# Reading the interface between a minibinder and TsaE

The target is TsaE from Planctomycetota, a protein involved in making the tRNA modification threonylcarbamoyladenosine. The binder is a helical minibinder of 72 residues.

Target sequence: MSEQTLHKSINFSVDSETGSESVGLAIARLLKPGDVIALQGNLGAGKTRLVRAIATNLGVPEEEISSPTFVLIKQYQGDLTIYHFDTYRLGDADEFTALGADELLFGDGVCLIEWADRVAELLPKDHLRIELTATGETSRSYKLTSSGARSHSLLTDLAASLKNCPTVDLH

Starting binder sequence: PTDKELRAMMVAMSSTHIRMLKESKFGEHRITPALMRLLKRFMENIDKMTLKDAQQQFRILEKQHLKIQRAQ

Predicted complex (target, then binder):
Amino acid sequence: MSEQTLHKSINFSVDSETGSESVGLAIARLLKPGDVIALQGNLGAGKTRLVRAIATNLGVPEEEISSPTFVLIKQYQGDLTIYHFDTYRLGDADEFTALGADELLFGDGVCLIEWADRVAELLPKDHLRIELTATGETSRSYKLTSSGARSHSLLTDLAASLKNCPTVDLH
Amino acid sequence: PTDKELRAMMVAMSSTHIRMLKESKFGEHRITPALMRLLKRFMENIDKMTLKDAQQQFRILEKQHLKIQRAQ
């Protein structure tokens, strides 16, 4: 197996909204064109809030950011182009394809995909998966999994950044 | 044009796109049924979107319609 097919993961938690914002900031600082972030978690786990934290720290006005539940894809322009997907209402994988998602996923923007398990087989092999679990009103547990060279580098840098973050409990 | 007029135009054009997809060999493309469902859902939900979001979604769907036309 090549290094790009090995999965790596980290786990951490936050117990405050400040901690959740710190996670978004840390990710935003490390994103590069072409990155794909797959967000998984139950309703209320904080997926859209994490997207908001990432996008605002990339210079997108907060009022532009909302769940694209009905439109399925929104584009934001900040320091990077961001494609925000919500796959919850997709009927099937053909609808994802019909939206032209493949061009976006393999293009120069950053793709942030809510409910990504519904389209897992259509994602680039090299992506960062983030599993969010609500453990209280303001507490969250995160499991991040990388699957290729770029996502491994992103995960490594993120772990180093979070190690020094007092609002984040890195496991 | 007003917000209401712009929305009505996007709905009318989306309906036309569905008709064109049904009445041509474009119906032979693998994703044509999915694109028609997305157009119908756009029309049904356009009032739940801001004008900016509706315009962006419409442009995405129009681009995909054009790609099917060019592929055939």
């Amino acid at each position: 197996m090549s290094e790009q097919t090995l999965h790596k993961s980290i786990n951490f938690s936050v117990d405050s909204e400040t901690g959740s914002e710190s996670v978004g900031l840390a990710i935003a600082r490390l994103l590069k064109p072409g990155d794909v972030i797959a967000l998984q978690g139950n309703l209320g786990a904080g997926k859209t809030r994490l997207v908001r934290a990432i996008a605002t720290n990339l210079g997108v006005p907060e009022e532009e950011i909302s769940s694209p539940t009905f439109v399925l894809i929104k584009q934001y322009q900040g320091d990077l182009t961001i494609y925000h997907f919500d796959t919850y209402r997709l009927g099937d994988a053909d609808e994802f394809t019909a939206l032209g998602a493949d061009e976006l996923l393999f293009g120069d923007g950053v793709c942030l995909i809510e409910w990504a398990d519904r389209v897992a087989e259509l994602l680039p092999k090299d992506h960062l998966r983030i599993e969010l679990t609500a453990t209280g009103e303001t507490s969250r547990s995160y499991k991040l999994t990388s699957s290729g060279a770029r996502s491994h580098s992103l995960l490594t840098d993120l772990a180093a950044s979070l190690k020094n973050c007092p609002t984040v409990d890195l496991h | 044009p007003t917000d209401k007029e712009l929305r009505a135009m996007m709905v009318a054009m989306s309906s036309t796109h569905i008709r064109m997809l049904k009445e041509s060999k474009f119906g032979e493309h693998r994703i044509t049924p999915a694109l028609m469902r997305l157009l119908k859902r756009f029309m049904e939900n356009i009032d739940k979107m801001t004008l900016k979001d509706a315009q962006q979604q419409f442009r995405i769907l129009e681009k995909q319609h054009l790609k099917i036309q060019r592929a055939q």

The site on the target includes an acidic stretch (D92, D94, E95 and E103) with T97, A98 and L99 in its midst. Nearby lie hydrophobic F70, V71 and I73, followed by K74 and Q75. The binder meets this surface mainly with its second and third helices.

All structures and effects here come from computation, and none from experiment. Each design is made from, and compared with, the best so far, called the baseline.

## 1. R37H and I60Y

Q: Binder R37, in helix 2, forms salt bridges with target D92 and E95, while I60, in helix 3, packs against target I73 and L99. What do R37H and I60Y do together?

A: Predicted affinity falls steeply. H37 keeps only a hydrogen bond to target E95, and Y60 touches target I73 and L104 but leaves L99. Lost charge pairing, an oversized ring or both could be responsible.

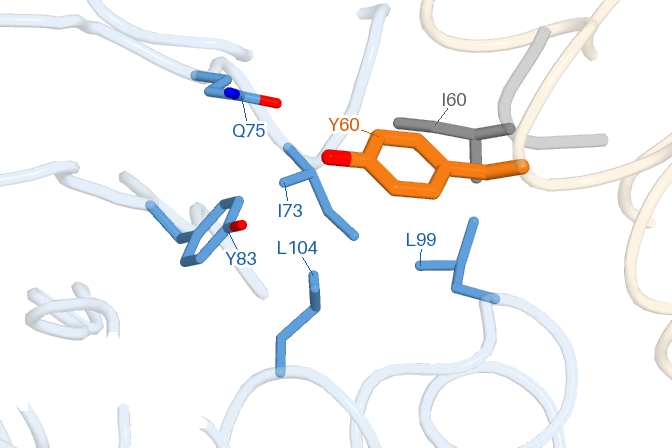
I60Y is shown with target I73, Q75, Y83, L99 and L104; in close-ups the old side chain is gray, the new one orange and the target's residues blue. Only one of the repeated predictions is pictured each time, with dashes for its possible hydrogen bonds; the description keeps to bonds found in a majority of the models.

## 2. R37H and Q64A

Q: Binder Q64, in helix 3, rests on target A98 and L99. How does Q64A fare alongside R37H, which again removes the arginine paired with target D92 and E95?

A: The design scores far below the baseline. H37 again has a hydrogen bond in place of salt bridges, A64 only grazes target A98, and binder L38 loses its contact with A98. Either mutation may contribute.

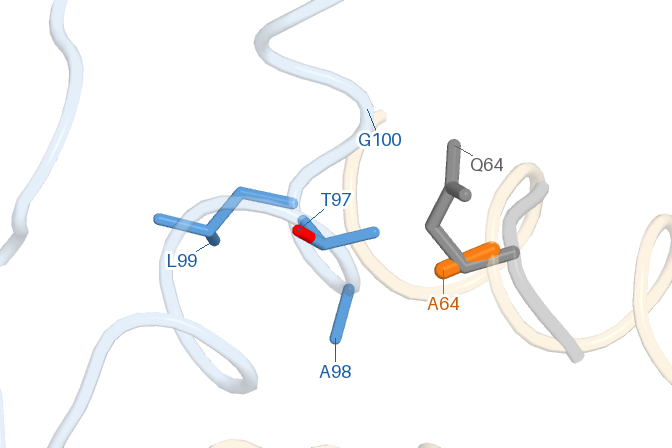
Q64A is shown with target T97, A98, L99 and G100.

## 3. L6D and Q57R

Q: Binder L6, in helix 1, has no lasting target contact. Q57, in helix 3, packs against target V71 and hydrogen-bonds to its backbone. What follows from L6D with Q57R?

A: Predicted binding is weaker. D6 stays off the target, while R57 keeps the V71 contacts and adds target L72. However, binder K52 loses its salt bridge to target E64, and binder Q56 its hydrogen bond to target Q75. The longer arginine may displace helix 3, though L6D could also matter.

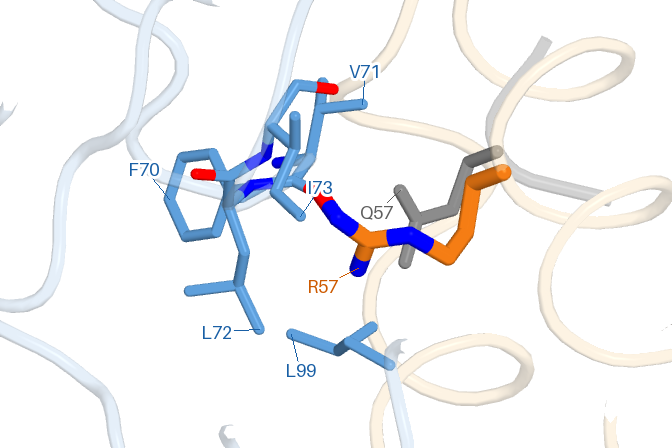
Q57R is shown with target F70, V71, L72, I73 and L99.

## 4. H17Y

Q: Binder H17, in helix 1, makes no steady contact with the target. Does H17Y matter?

A: Predicted affinity is essentially unchanged, and the baseline stays. Y17 also lies away from the target, which probably explains the tolerance.

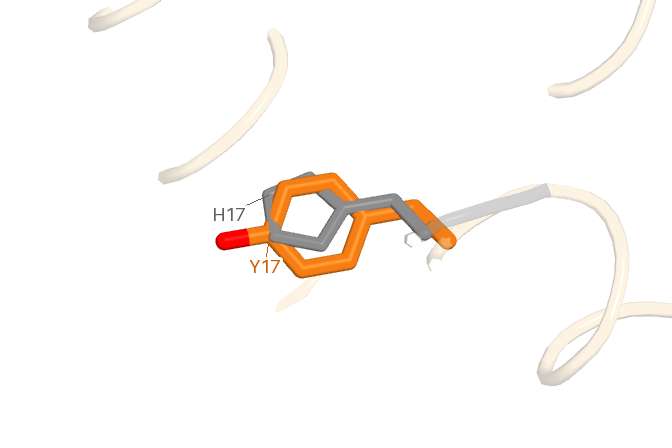
H17Y is shown, with no target residue near enough to draw.

## 5. Q64F

Q: Binder Q64 lies against target A98 and L99, both nonpolar. What happens with Q64F?

A: It comes out behind in the prediction. F64 packs on target T97 and A98 and lets go of L99. Glutamine's flexible chain seems to fit here better than a rigid ring, even beside nonpolar residues.

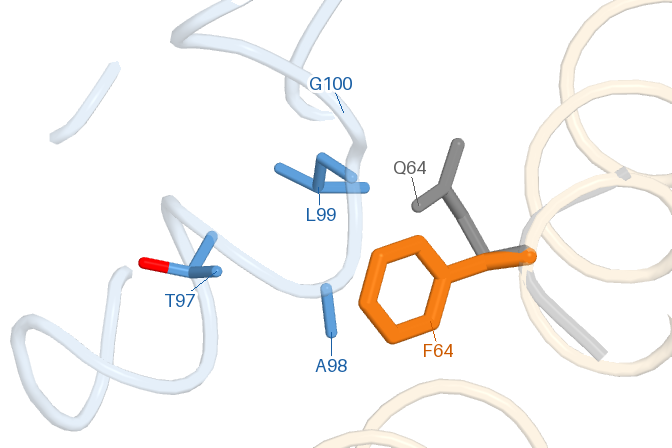
Q64F is shown with target T97, A98, L99 and G100.

## 6. A34I

Q: Binder A34, in helix 2, sits against target D94 and E95. What is the effect of the larger side chain in A34I?

A: The design is inferior by the score. I34 reaches target A98 as well, but binder I31 loses target T97 and binder L38 loses A98. The added bulk probably disturbs its neighbours' packing.

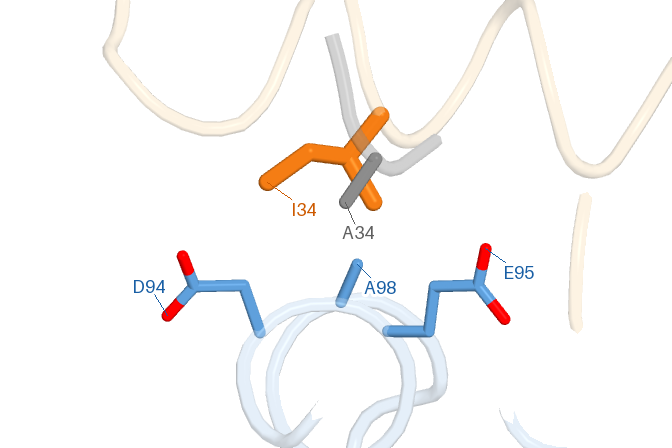
A34I is shown with target D94, E95 and A98.

## 7. L38G

Q: Binder L38, in helix 2, packs against target E95, A98 and L99. How does L38G compare?

A: Predicted binding is much weaker. G38 scarcely reaches target E95, and binder R37 loses its salt bridge to that residue. Removing the leucine likely leaves a hydrophobic gap, and glycine may also loosen the helix.

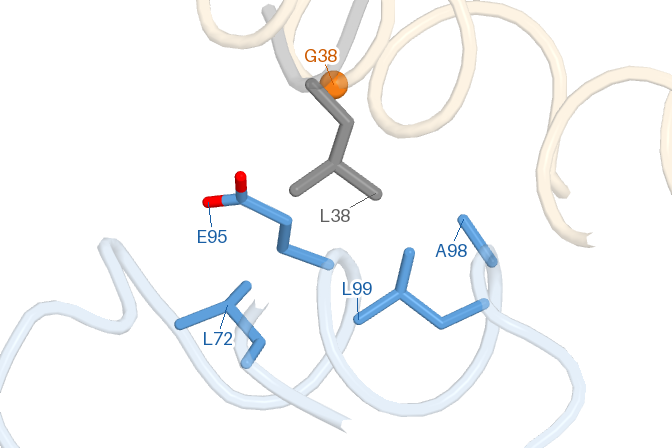
L38G is shown with target L72, E95, A98 and L99.

## 8. H17Y and Q57G

Q: Binder H17 is off the interface, whereas Q57 packs on target V71 and bonds to its backbone. What do H17Y and Q57G do together?

A: Predicted affinity rises, and both mutations enter the baseline. Y17 makes no steady contact, and G57 hardly touches target V71. Since H17Y alone was neutral, Q57G is the likelier cause. The contacts do not explain the gain; perhaps a small residue lets helix 3 settle more comfortably.

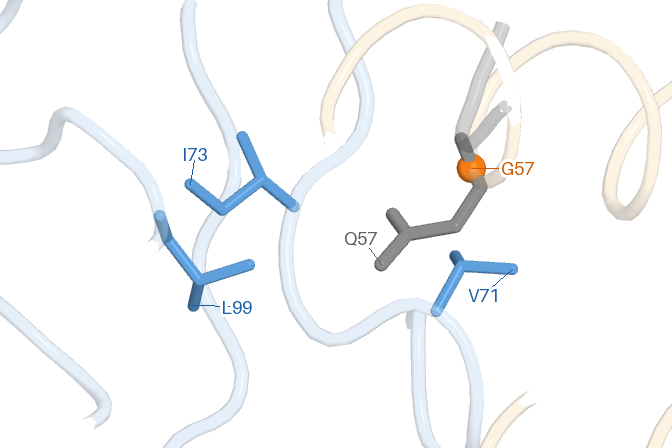
Q57G is shown with target V71, I73 and L99.

## 9. S14A

Q: Binder S14, in helix 1, has no regular contact with the target. What does S14A change?

A: The design scores level with the baseline and is not kept. A14 is likewise clear of the target. Alanine generally favors helices, but no benefit shows here.

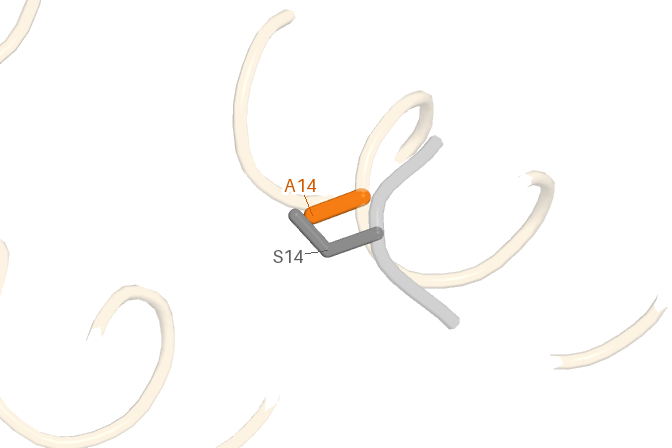
S14A is shown, with no target residue within drawing range.

## 10. D53S

Q: Binder D53, in helix 3, lies against target K74 and forms a salt bridge with it. What is the result of D53S?

A: Predicted affinity falls sharply. The short, neutral S53 only brushes target K74. Because this mutation is made alone, it gives good reason to think the charge pair matters.

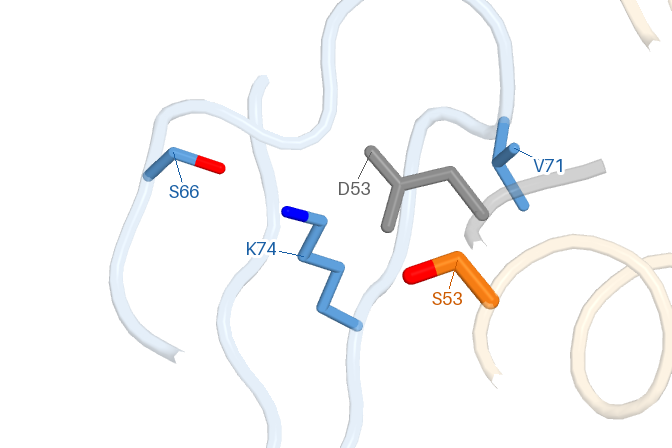
D53S is shown with target S66, V71 and K74.

## 11. A34P and L38M

Q: In helix 2, binder A34 touches target D94 and E95, and L38 touches target E95, A98 and L99. How do A34P and L38M fare?

A: The pair comes out behind in the prediction. M38 keeps leucine's partners. P34 adds target A98 while binder I31 loses target T97, echoing A34I. Crowding or helix strain from proline is plausible, but the methionine may share the blame.

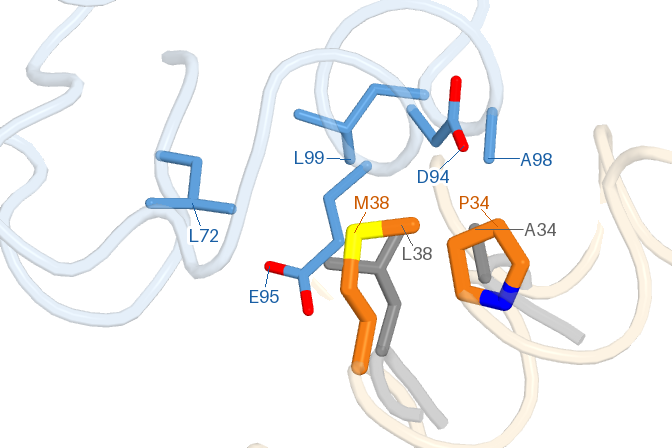
L38M and A34P are shown with target L72, D94, E95, A98 and L99.

## 12. I31M and K67N

Q: Binder I31, in helix 2, packs on target T97 and A98, and K67, in helix 3, pairs with target E103. What comes of I31M with K67N?

A: The design is far inferior by the score. Neither new residue holds a target contact, and binder R30 loses its salt bridge to target D94. Binder F42 now meets target V71, suggesting a shifted pose. The two mutations' effects cannot be separated.

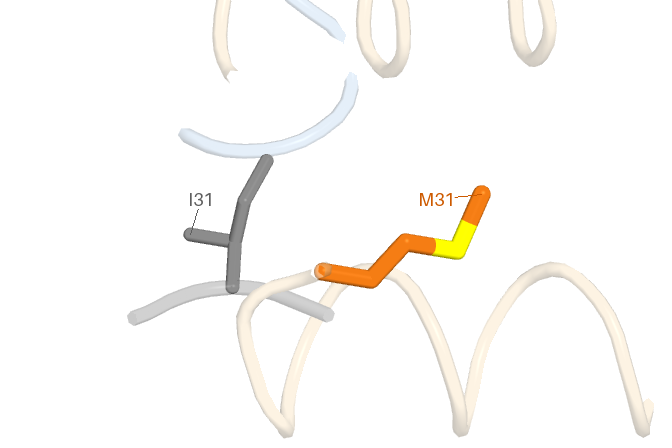
I31M is shown with the old binder laid onto the new pose, and no target residue is close enough to draw.

## 13. L35M

Q: Binder L35, in helix 2, only just reaches target A98. What does the longer side chain of L35M do?

A: Predicted binding is far weaker. M35 does pack on target A98, but binder I31 loses target T97 and A98, and binder R30 loses its salt bridge to target D94. Methionine seems to push the start of helix 2 away, a cost that new contacts elsewhere do not repay.

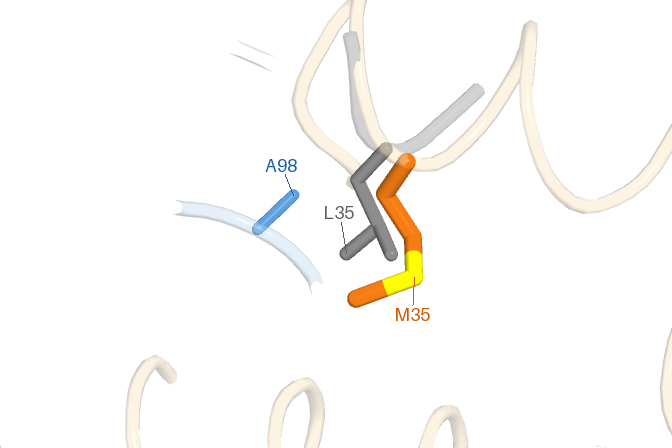
L35M is shown with target A98.

## 14. P33Q

Q: Binder P33, in helix 2, has no steady target contact. How does P33Q fare?

A: It scores above the baseline and is carried forward. Q33 stays off the target too, but binder R30 and I31 now pack on target D94. Replacing proline may let this part of the helix sit closer.

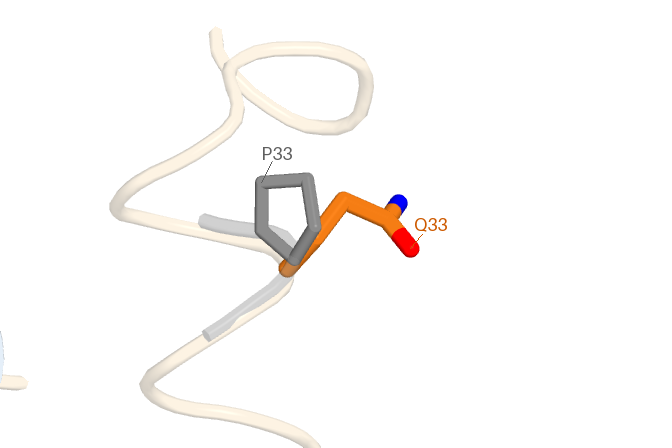
P33Q is shown, with no target residue close enough to appear.

## 15. R37E and I60V

Q: Binder R37 pairs with target D92 and E95, and binder I60 now packs on target I73. What happens with R37E and I60V?

A: Predicted affinity falls. E37 loses the salt bridges and puts a negative charge near the target's acids. The shorter V60 leaves target I73 and merely grazes L99. Both changes plausibly hurt, but neither is isolated.

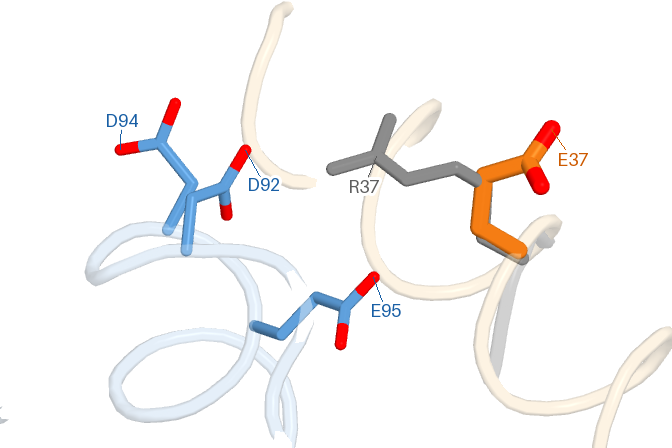
R37E is shown with target D92, D94 and E95.

## The resulting binder

The best design overall is design 14, which carries H17Y, P33Q and Q57G. Its predicted binding is much stronger than that of the starting binder, and its interface is modelled with confidence.

Final binder sequence: PTDKELRAMMVAMSSTYIRMLKESKFGEHRITQALMRLLKRFMENIDKMTLKDAQQGFRILEKQHLKIQRAQ

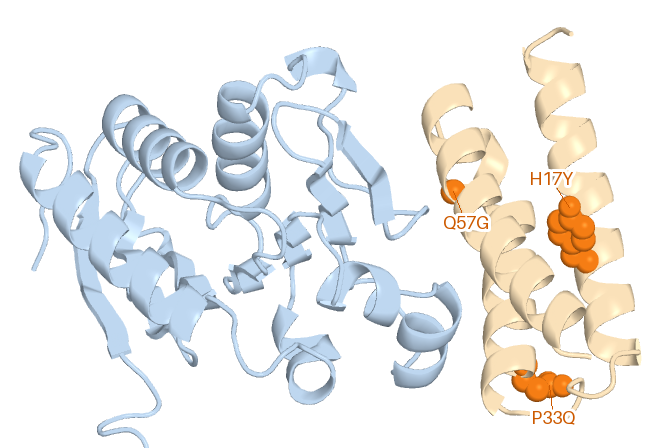
The final complex is shown with the target in pale blue, the binder in pale orange and the side chains that differ from the start as orange spheres.

## What this target wants

The predictions favor complementary charges. Binder R30, R37 and R41 face target D94, D92 and E95, binder K63 and K67 face target E103, and binder K52 meets target E64. An acid at binder position 53, opposite target K74, has the clearest support. Every design replacing R37 or K67 scores lower, although each carries another mutation.

They also favor closely fitted packing: binder I31 and L38 around target A98, a small alanine at 34, isoleucine at 60 against target I73, and glutamine at 64 against target L99. Binder N45, K48 and M49 cover target F70, but are not varied here. Glutamine is preferred to proline at binder position 33, and glycine appears to suit 57.

The changes to avoid, by these predictions, are extra bulk at binder position 34, methionine at 35, phenylalanine at 64, and removal of the leucine at 38 or the charge at 53. Here, a mutation that adds a contact of its own often costs its neighbours theirs.